# Mutating a minibinder against the protease Prp

The starting design was a helical minibinder of 94 residues, modelled with its second and third helices lying across Prp, the ribosomal processing cysteine protease of Bacillota.

Target sequence: MISIDFFAVQGALTGFSAHGHADTAPYGEDIVCAAVSSACLLTANTITEVLHLPAAAEMKDGFLQLRLSGDTAPAQVLLQGLKLHLSALSEQYPQSIQVLISEV

Starting design: SSAFFDEFRNIIDEMKGSDDPIMQSLGQEAELLREILKMVVDALDDDDGDGADDFERALRALLKSFLAYQKPVDQISPELGQRMLDAANDFVNN

This is the structural model for those sequences.
């Protein structure tokens, strides 16, 4: 299972955390987790390397986290788009993908 | 560079036409990647971009994203996965 937690402040998305491991599940969960991780990575790279927004990005095996530290408005289309995409994917694979929102 | 974006569009169309729901989803996300890559490449060709090193770094990061997409594509369809690798190699060498 891969879990994605979106961080929000006053309704605006400020980042996300993706955590979970590709495992040897017989249902192709490794491929599902890879698809989710790729989407999260694209969003993080676009925010940090294309938009140059101030953010803390942490990446290690089975974990990717992005936290914006400045103005979040320029990233809302990307973060909301990621959330919409992963929520739709989680409806197709509810035992493999979990999407949560943590209001701070 | 036009040849890369044309081939990448053809790959995306095949992904979105797949019977596999994960491949369809990868195709939708790869379309976003293609548009962002095109934006960065166009900015590198334009003299209004004062941060050529910044756009080069952006290009490298987006190519890493491309290769991250290539891995699950290759697991579902080795033929499409190889076409993505071939396209990336041609792009880097041109």
């Amino acid at each position: 299972m891969i879990s994605i937690d979106f961080f929000a402040v006053q309704g605006a998305l400020t980042g996300f955390s993706a955590h979970g491991h590709a495992d040897t599940a017989p249902y192709g969960e490794d491929i599902v987790c890879a698809a989710v991780s790729s989407a999260c990575l694209l969003t993080a790279n676009t925010i940090t390397e294309v938009l140059h927004l101030p953010a803390a990005a942490e990446m290690k095996d089975g974990f990717l986290q992005l936290r914006l530290s400045g103005d979040t408005a320029p990233a809302q289309v990307l973060l909301q788009g990621l959330k919409l995409h992963l929520s739709a994917l989680s409806e197709q694979y509810p035992q493999s993908i979990q999407v949560l929102i943590s209001e701070v | 560079s036009s040849a890369f974006f044309d081939e990448f569009r053809n790959i995306i169309d095949e992904m979105k036409g797949s019977d596999d729901p994960i491949m369809q989803s990868l195709g939708q996300e790869a379309e976003l990647l293609r548009e962002i890559l095109k934006m960065v490449v166009d900015a590198l060709d334009d003299d209004d971009g004062d941060g050529a090193d910044d756009f080069e770094r952006a290009l490298r990061a987006l190519l890493k994203s491309f290769l991250a997409y290539q891995k699950p594509v290759d697991q579902i369809s080795p033929e499409l996965g190889q076409r993505m690798l071939d396209a990336a190699n041609d792009f880097v060498n041109n």

At one end of the interface, binder I22 rested on target V32 and Y93. In the middle, binder L32, L33, S65 and Y69 gathered around target L42. At the other end, binder I36, V40, A58 and L62 surrounded target V50.

All structures and binding effects here are a model's predictions, not measurements. Each mutant was made from the current lead, initially the starting design, and mutations always refer to the binder.

## The rim at target H85 and the face of helix 3

Computationally, the binder carrying Q28R bound less favorably than the current lead. Q28 had only grazed target H85, and the mutant could not be placed reliably. So faint a contact did little to explain the loss.

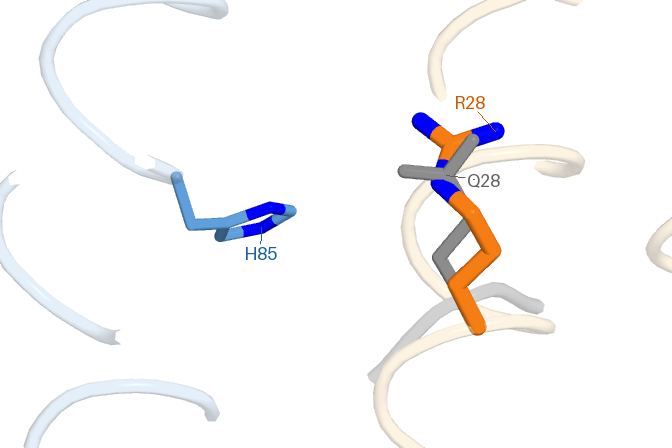
Q28R near target H85, with the old side chain gray, the new one orange and target residues blue. Dashes in these pictures mark polar contacts in a single prediction; only those that persist from model to model count as bonds in the text.

Judged against the current lead, D54E+R57Y+S65D was predicted to weaken binding. D54 had rested on target H52, R57 had formed a salt bridge with target E49, and S65 had touched target L42 while hydrogen-bonding to target N45. The new pose was uncertain, but tyrosine cannot keep that salt bridge, and aspartate would put a charge beside a leucine.

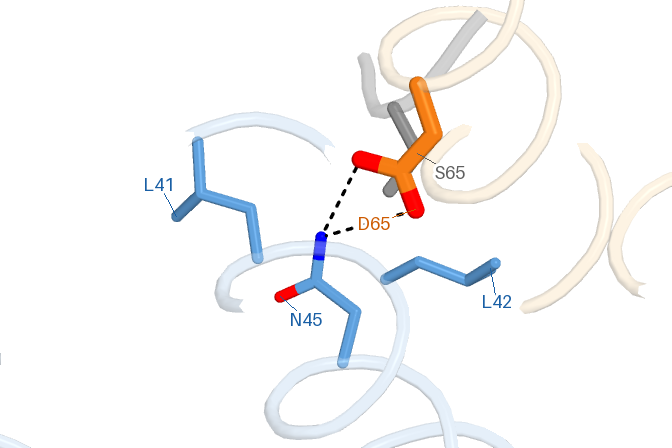
S65D with target L41, L42 and N45.

The predicted outcome of Q28M+L62R+A68G was a loss of binding, with no dependable pose. Arginine may have suited target V50 poorly where L62 had offered a nonpolar surface. Glycine could also have loosened the helix at A68, whose backbone had hydrogen-bonded to target S38.

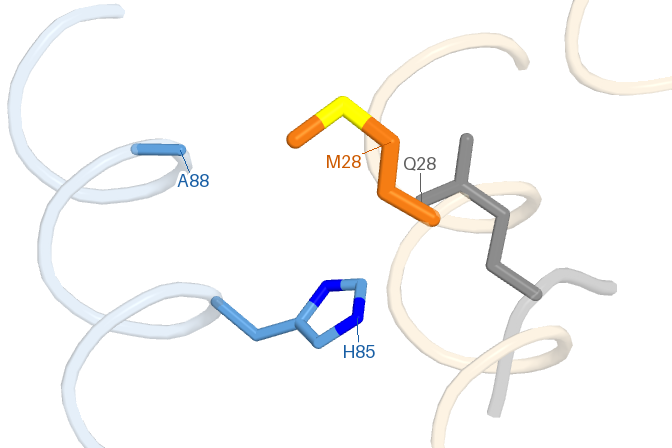
Q28M with target H85 and A88.

## Packing along the target helix from A34 to V50

In the model, P21D+L33M+I36Y bound less well than the current lead. P21 had merely brushed target Q92 and Y93, whereas L33 had packed against target L42, and I36 against target T46 and V50. The mutant's placement was unresolved; tyrosine may have been too bulky for the isoleucine's space.

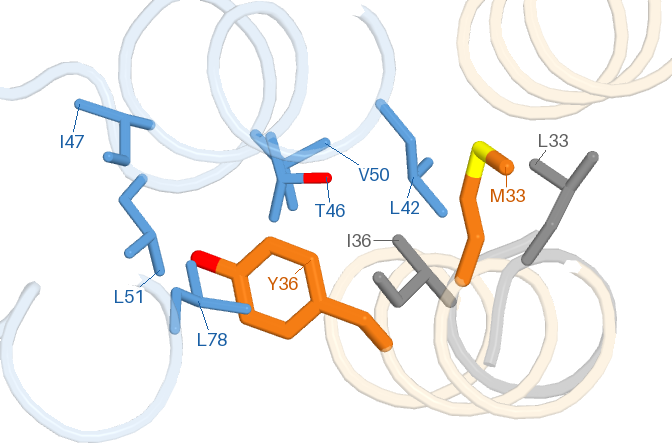
I36Y and L33M, overlaid on the earlier design's pose, with target L42, T46, I47, V50, L51 and L78.

Relative to the current lead, L26N+R57K+P72E diminished predicted binding and left the pose uncertain. Lysine kept the positive charge that had paired with target E49. However, L26 and P72 had covered target A35 and A34, and polar replacements were plausibly poorer partners for those methyl groups.

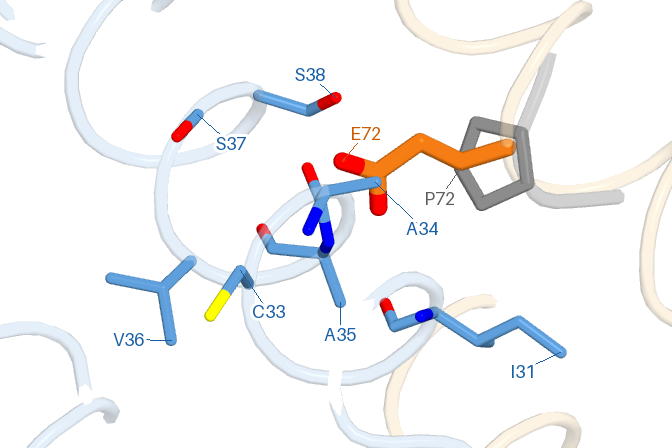
P72E, overlaid on the earlier design's pose, with target I31 and C33 through S38.

The computed result of E29Q+A58W+A61L+L62M was weaker binding, without a trustworthy structure. E29 had lain against target A39 and H85, and L62 against target V50. The two alanines had sat close to target N45, E49 and V50, so enlarging them may have pushed the helices apart, though no mutation was isolated.

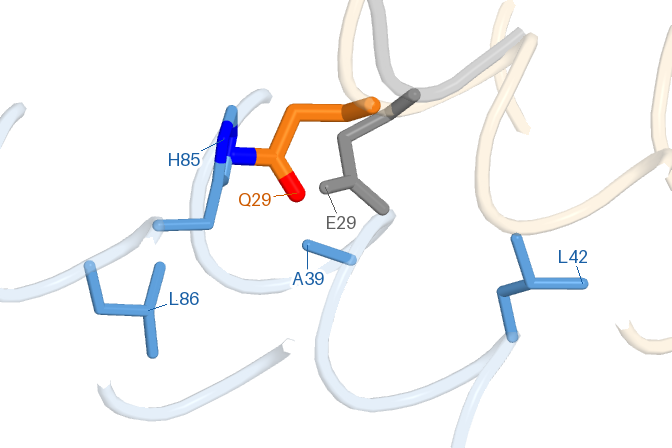
E29Q, overlaid on the earlier design's pose, with target A39, L42, H85 and L86.

Computationally, the binder carrying S25A+L32M+S65A+Y69L bound more favorably and became the current lead. A25 traded a hydrogen bond to target H85 for packing on target L89. M32 and A65 stayed on target L42, although the bond from position 65 to target N45 disappeared. L69 only skimmed target S38, where tyrosine had covered both S38 and L42.

Binder E29 meanwhile left target H85 and hydrogen-bonded to target S38 and the A39 backbone, while binder A68 lost its bond to S38. The smaller residue at 69 may have made room for this shift, but the credit could not be divided.

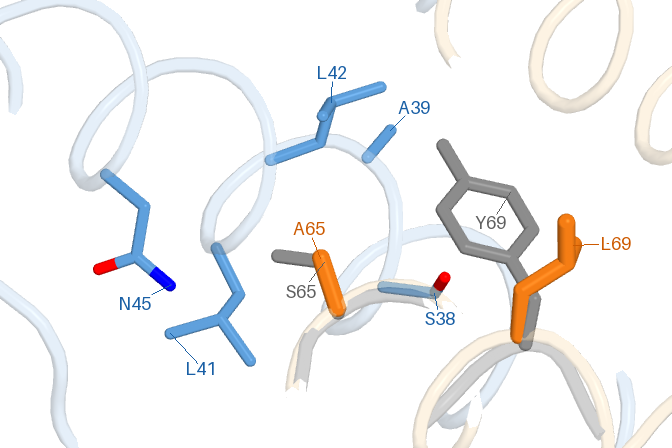
S65A and Y69L with target S38, A39, L41, L42 and N45.

## Around target A34, S38 and Y93

Judged against the current lead, K64Q+P72A+S77D+A88H was predicted to reduce binding sharply, and no reliable pose emerged. Only P72 had held a steady contact, with target A34. Losing proline's ring might have altered that packing or the shape of helix 3, but the contacts hardly explained so large a drop.

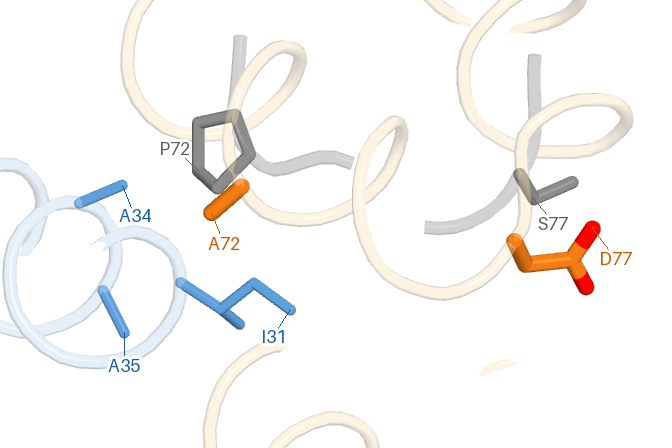
P72A and S77D with target I31, A34 and A35.

The predicted outcome of E29W+I36L+A58R was a large loss of binding, with the complex poorly defined. Tryptophan was unlikely to reproduce E29's hydrogen bonds at target S38 and A39. I36 and A58 had both touched target V50, where a differently branched side chain and a long charged one may also have fitted badly.

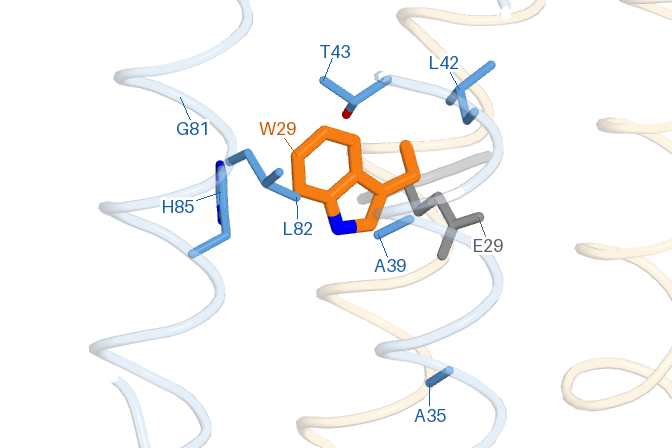
E29W with target A35, A39, L42, T43, G81, L82 and H85.

In the model, the single mutant I22Y bound far less favorably than the current lead. Isoleucine had nestled against target V32 and Y93, and with tyrosine the binder found no convincing placement. The site probably could not accommodate a rigid, hydroxyl-bearing ring.

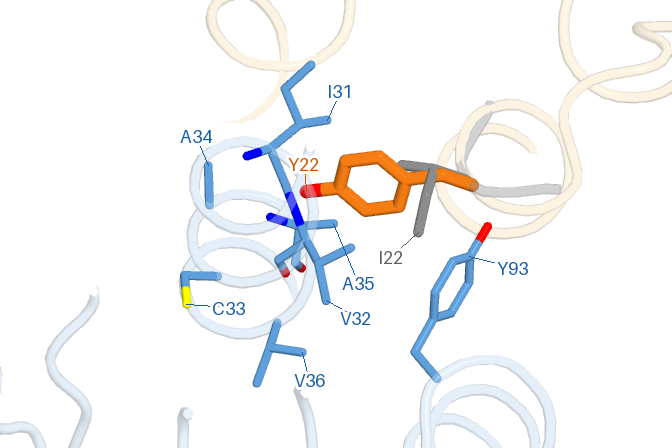
I22Y, overlaid on the earlier design's pose, with target I31 through V36 and Y93.

Compared with the current lead, E29I+D54N+A65L greatly weakened predicted binding, leaving the pose unresolved. Isoleucine's side chain could not hydrogen-bond to target S38 or A39 as E29 had. Asparagine removed a charge beside target H52, and leucine may have crowded target L42, which A65 already reached.

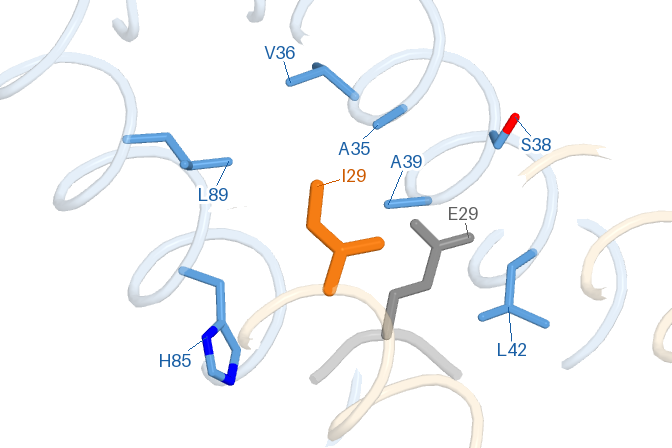
E29I with target A35, V36, S38, A39, L42, H85 and L89.

The computed outcome of I22L+A25S+E29Q was a gain in binding, and this mutant became the current lead. L22 kept target V32 and Y93 and also reached target I31 and L89. S25 restored the hydrogen bond to target H85. Q29 bonded to target S38 and the backbone of both A35 and A39. A neutral amide, able to donate and accept hydrogen bonds, may suit this sheltered spot better than a carboxylate, although the mutations were only tested together.

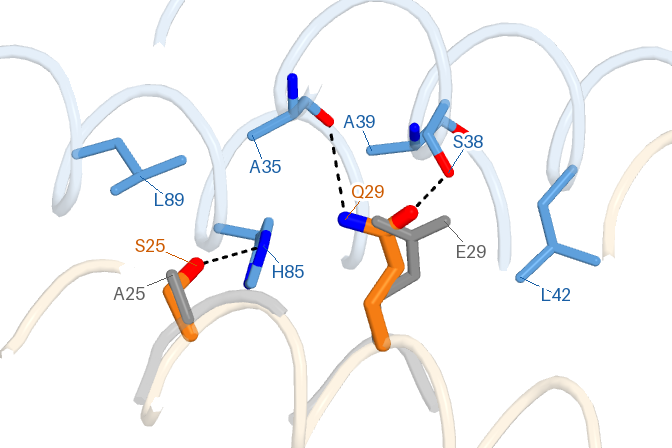
E29Q and A25S with target A35, S38, A39, L42, H85 and L89.

## Close approaches to target N45 and E49

Computationally, the binder carrying A58L bound much worse than the current lead. A58 had packed against target E49, and the mutant had no dependable pose. This isolated change suggested room for little more than a methyl group, consistent with the earlier mutants carrying tryptophan or arginine here.

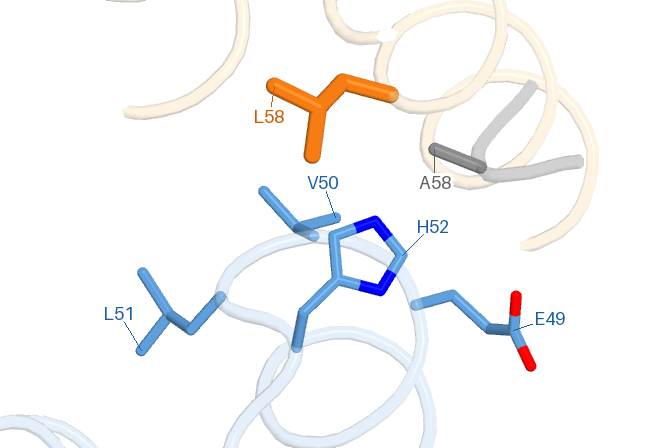
A58L with target E49, V50, L51 and H52.

Judged against the current lead, A30G+A65S+A88Y was predicted to improve binding greatly, and it was carried forward. S65 kept the contact with target L42 and regained the hydrogen bond to target N45. Binder Q28 settled against target H85, while binder L69 lost a backbone bond to target S38. The serine hydroxyl was the most visible explanation, but positions 30 and 88, which had no steady target contact before or after, may have acted through the binder's fold.

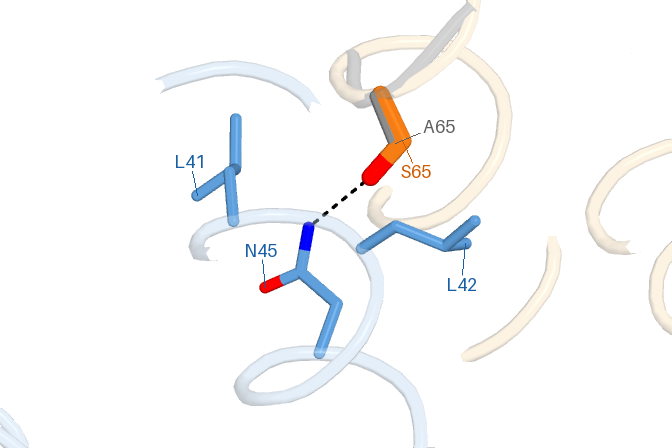
A65S with target L41, L42 and N45.

## The nonpolar patches at target V32, L42 and V50

The predicted outcome of L22Y+L33M+V40K was a steep loss of binding, with no reliable placement. L22 had filled the patch formed by target I31, V32, A35, L89 and Y93, and tyrosine had already fared badly there alone. Methionine also replaced L33 on target L42, and lysine brought a charge to where V40 had met target V50.

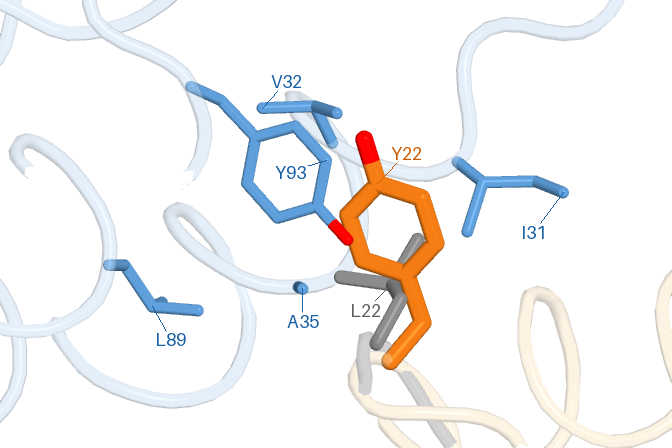
L22Y with target I31, V32, A35, L89 and Y93.

In the model, S25N+L33P+M39F+L62K bound far less well than the current lead, and its pose was uncertain. S25 had engaged target H85 and L89, while binder M39 had scarcely reached target V50. Proline probably disrupted helix 2 where L33 had met target L42, and lysine, like arginine earlier, put a charge in L62's place against V50.

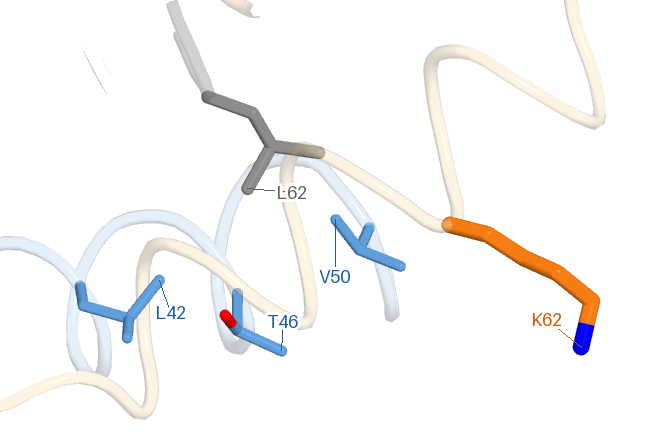
L62K, overlaid on the earlier design's pose, with target L42, T46 and V50.

Relative to the current lead, L22I+I36A+A58L severely diminished predicted binding and gave no clear pose. Isoleucine at 22 had earlier covered less of the target than leucine, and alanine likely left a gap where I36 had met target T46 and V50. Since A58L had been very costly alone, neither could be judged separately.

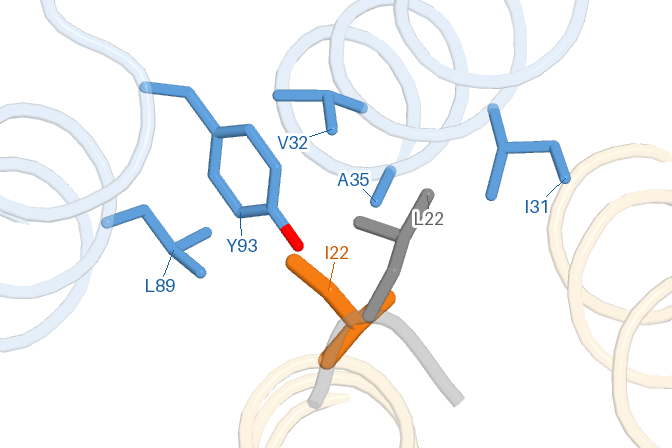
L22I with target I31, V32, A35, L89 and Y93.

The computed outcome of L62I was a gain in binding, making it the current lead. Both side chains packed against target V50, so the contacts did not explain the gain. Isoleucine's branch near the backbone may simply have fitted better while keeping the patch nonpolar.

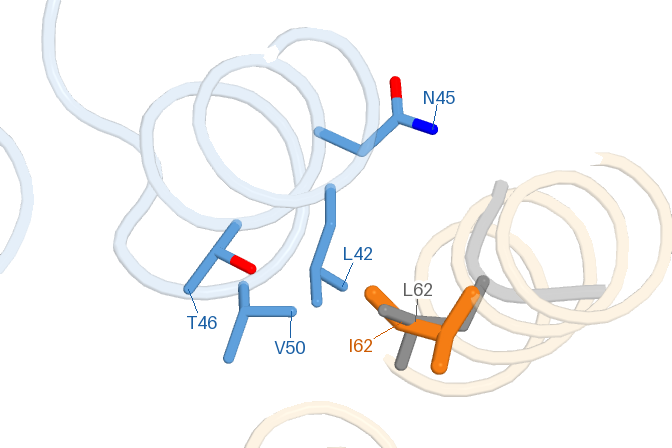
L62I with target L42, N45, T46 and V50.

Computationally, the binder carrying M32L+L33F+A61R bound far less favorably than the current lead. L32 and F33 still touched target L42. R61 hydrogen-bonded to target N45 and lay against target E49 without forming a salt bridge, but alanine's backbone bond and close packing on N45 were gone. Added bulk at 33 or 61 may have spoiled the fit even though contact persisted.

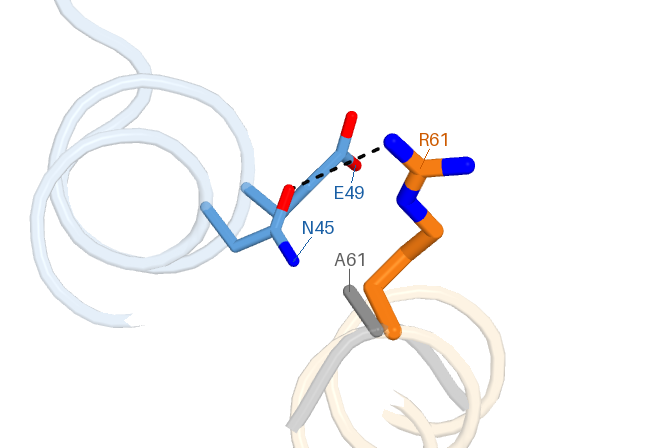
A61R with target N45 and E49.

## The resulting design

The best design overall was the L62I mutant, which differed from the start by I22L+E29Q+A30G+L32M+L62I+Y69L+A88Y. It was predicted to bind far better than the starting design, with a confidently modelled interface.

Final design: SSAFFDEFRNIIDEMKGSDDPLMQSLGQQGEMLREILKMVVDALDDDDGDGADDFERALRAILKSFLALQKPVDQISPELGQRMLDAYNDFVNN

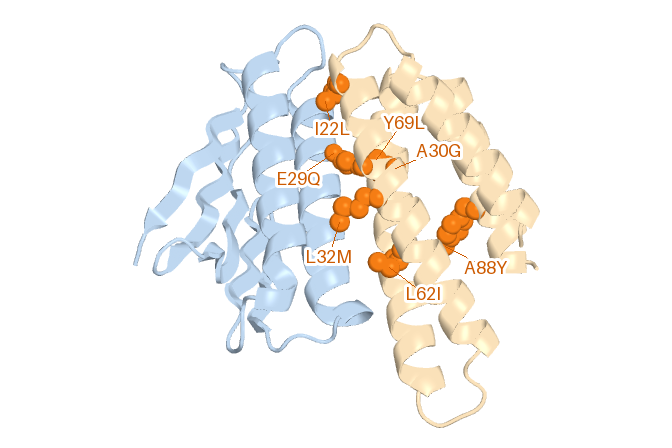
The whole final complex, with the target pale blue, the binder pale orange and side chains that differ from the start as orange spheres.

## What Prp wants from a binder

The predictions favored aliphatic side chains on the nonpolar patches. Binder L22 covered the site around target V32 and Y93, with L26, P72 and I76 nearby on target A35, A34 and I31. Binder M32 and L33 held target L42, and binder I36, V40 and I62 enclosed target V50.

Between the patches, they favored neutral hydrogen-bonding groups: binder Q29 at target S38, H85 and the A35 and A39 backbone, S25 and Q28 at target H85, and S65 at target N45. Binder R57 supplied a salt bridge to target E49, and alanines at 58 and 61 let helix 3 lie close.

The clearest things to avoid were tyrosine at 22, leucine at 58 and, less strongly, arginine at 28, each predicted to weaken binding on its own. Combined mutants also argued, less certainly, against charges facing target V50, bulky nonpolar residues at 29, larger side chains at 61 and 65, and proline at 33.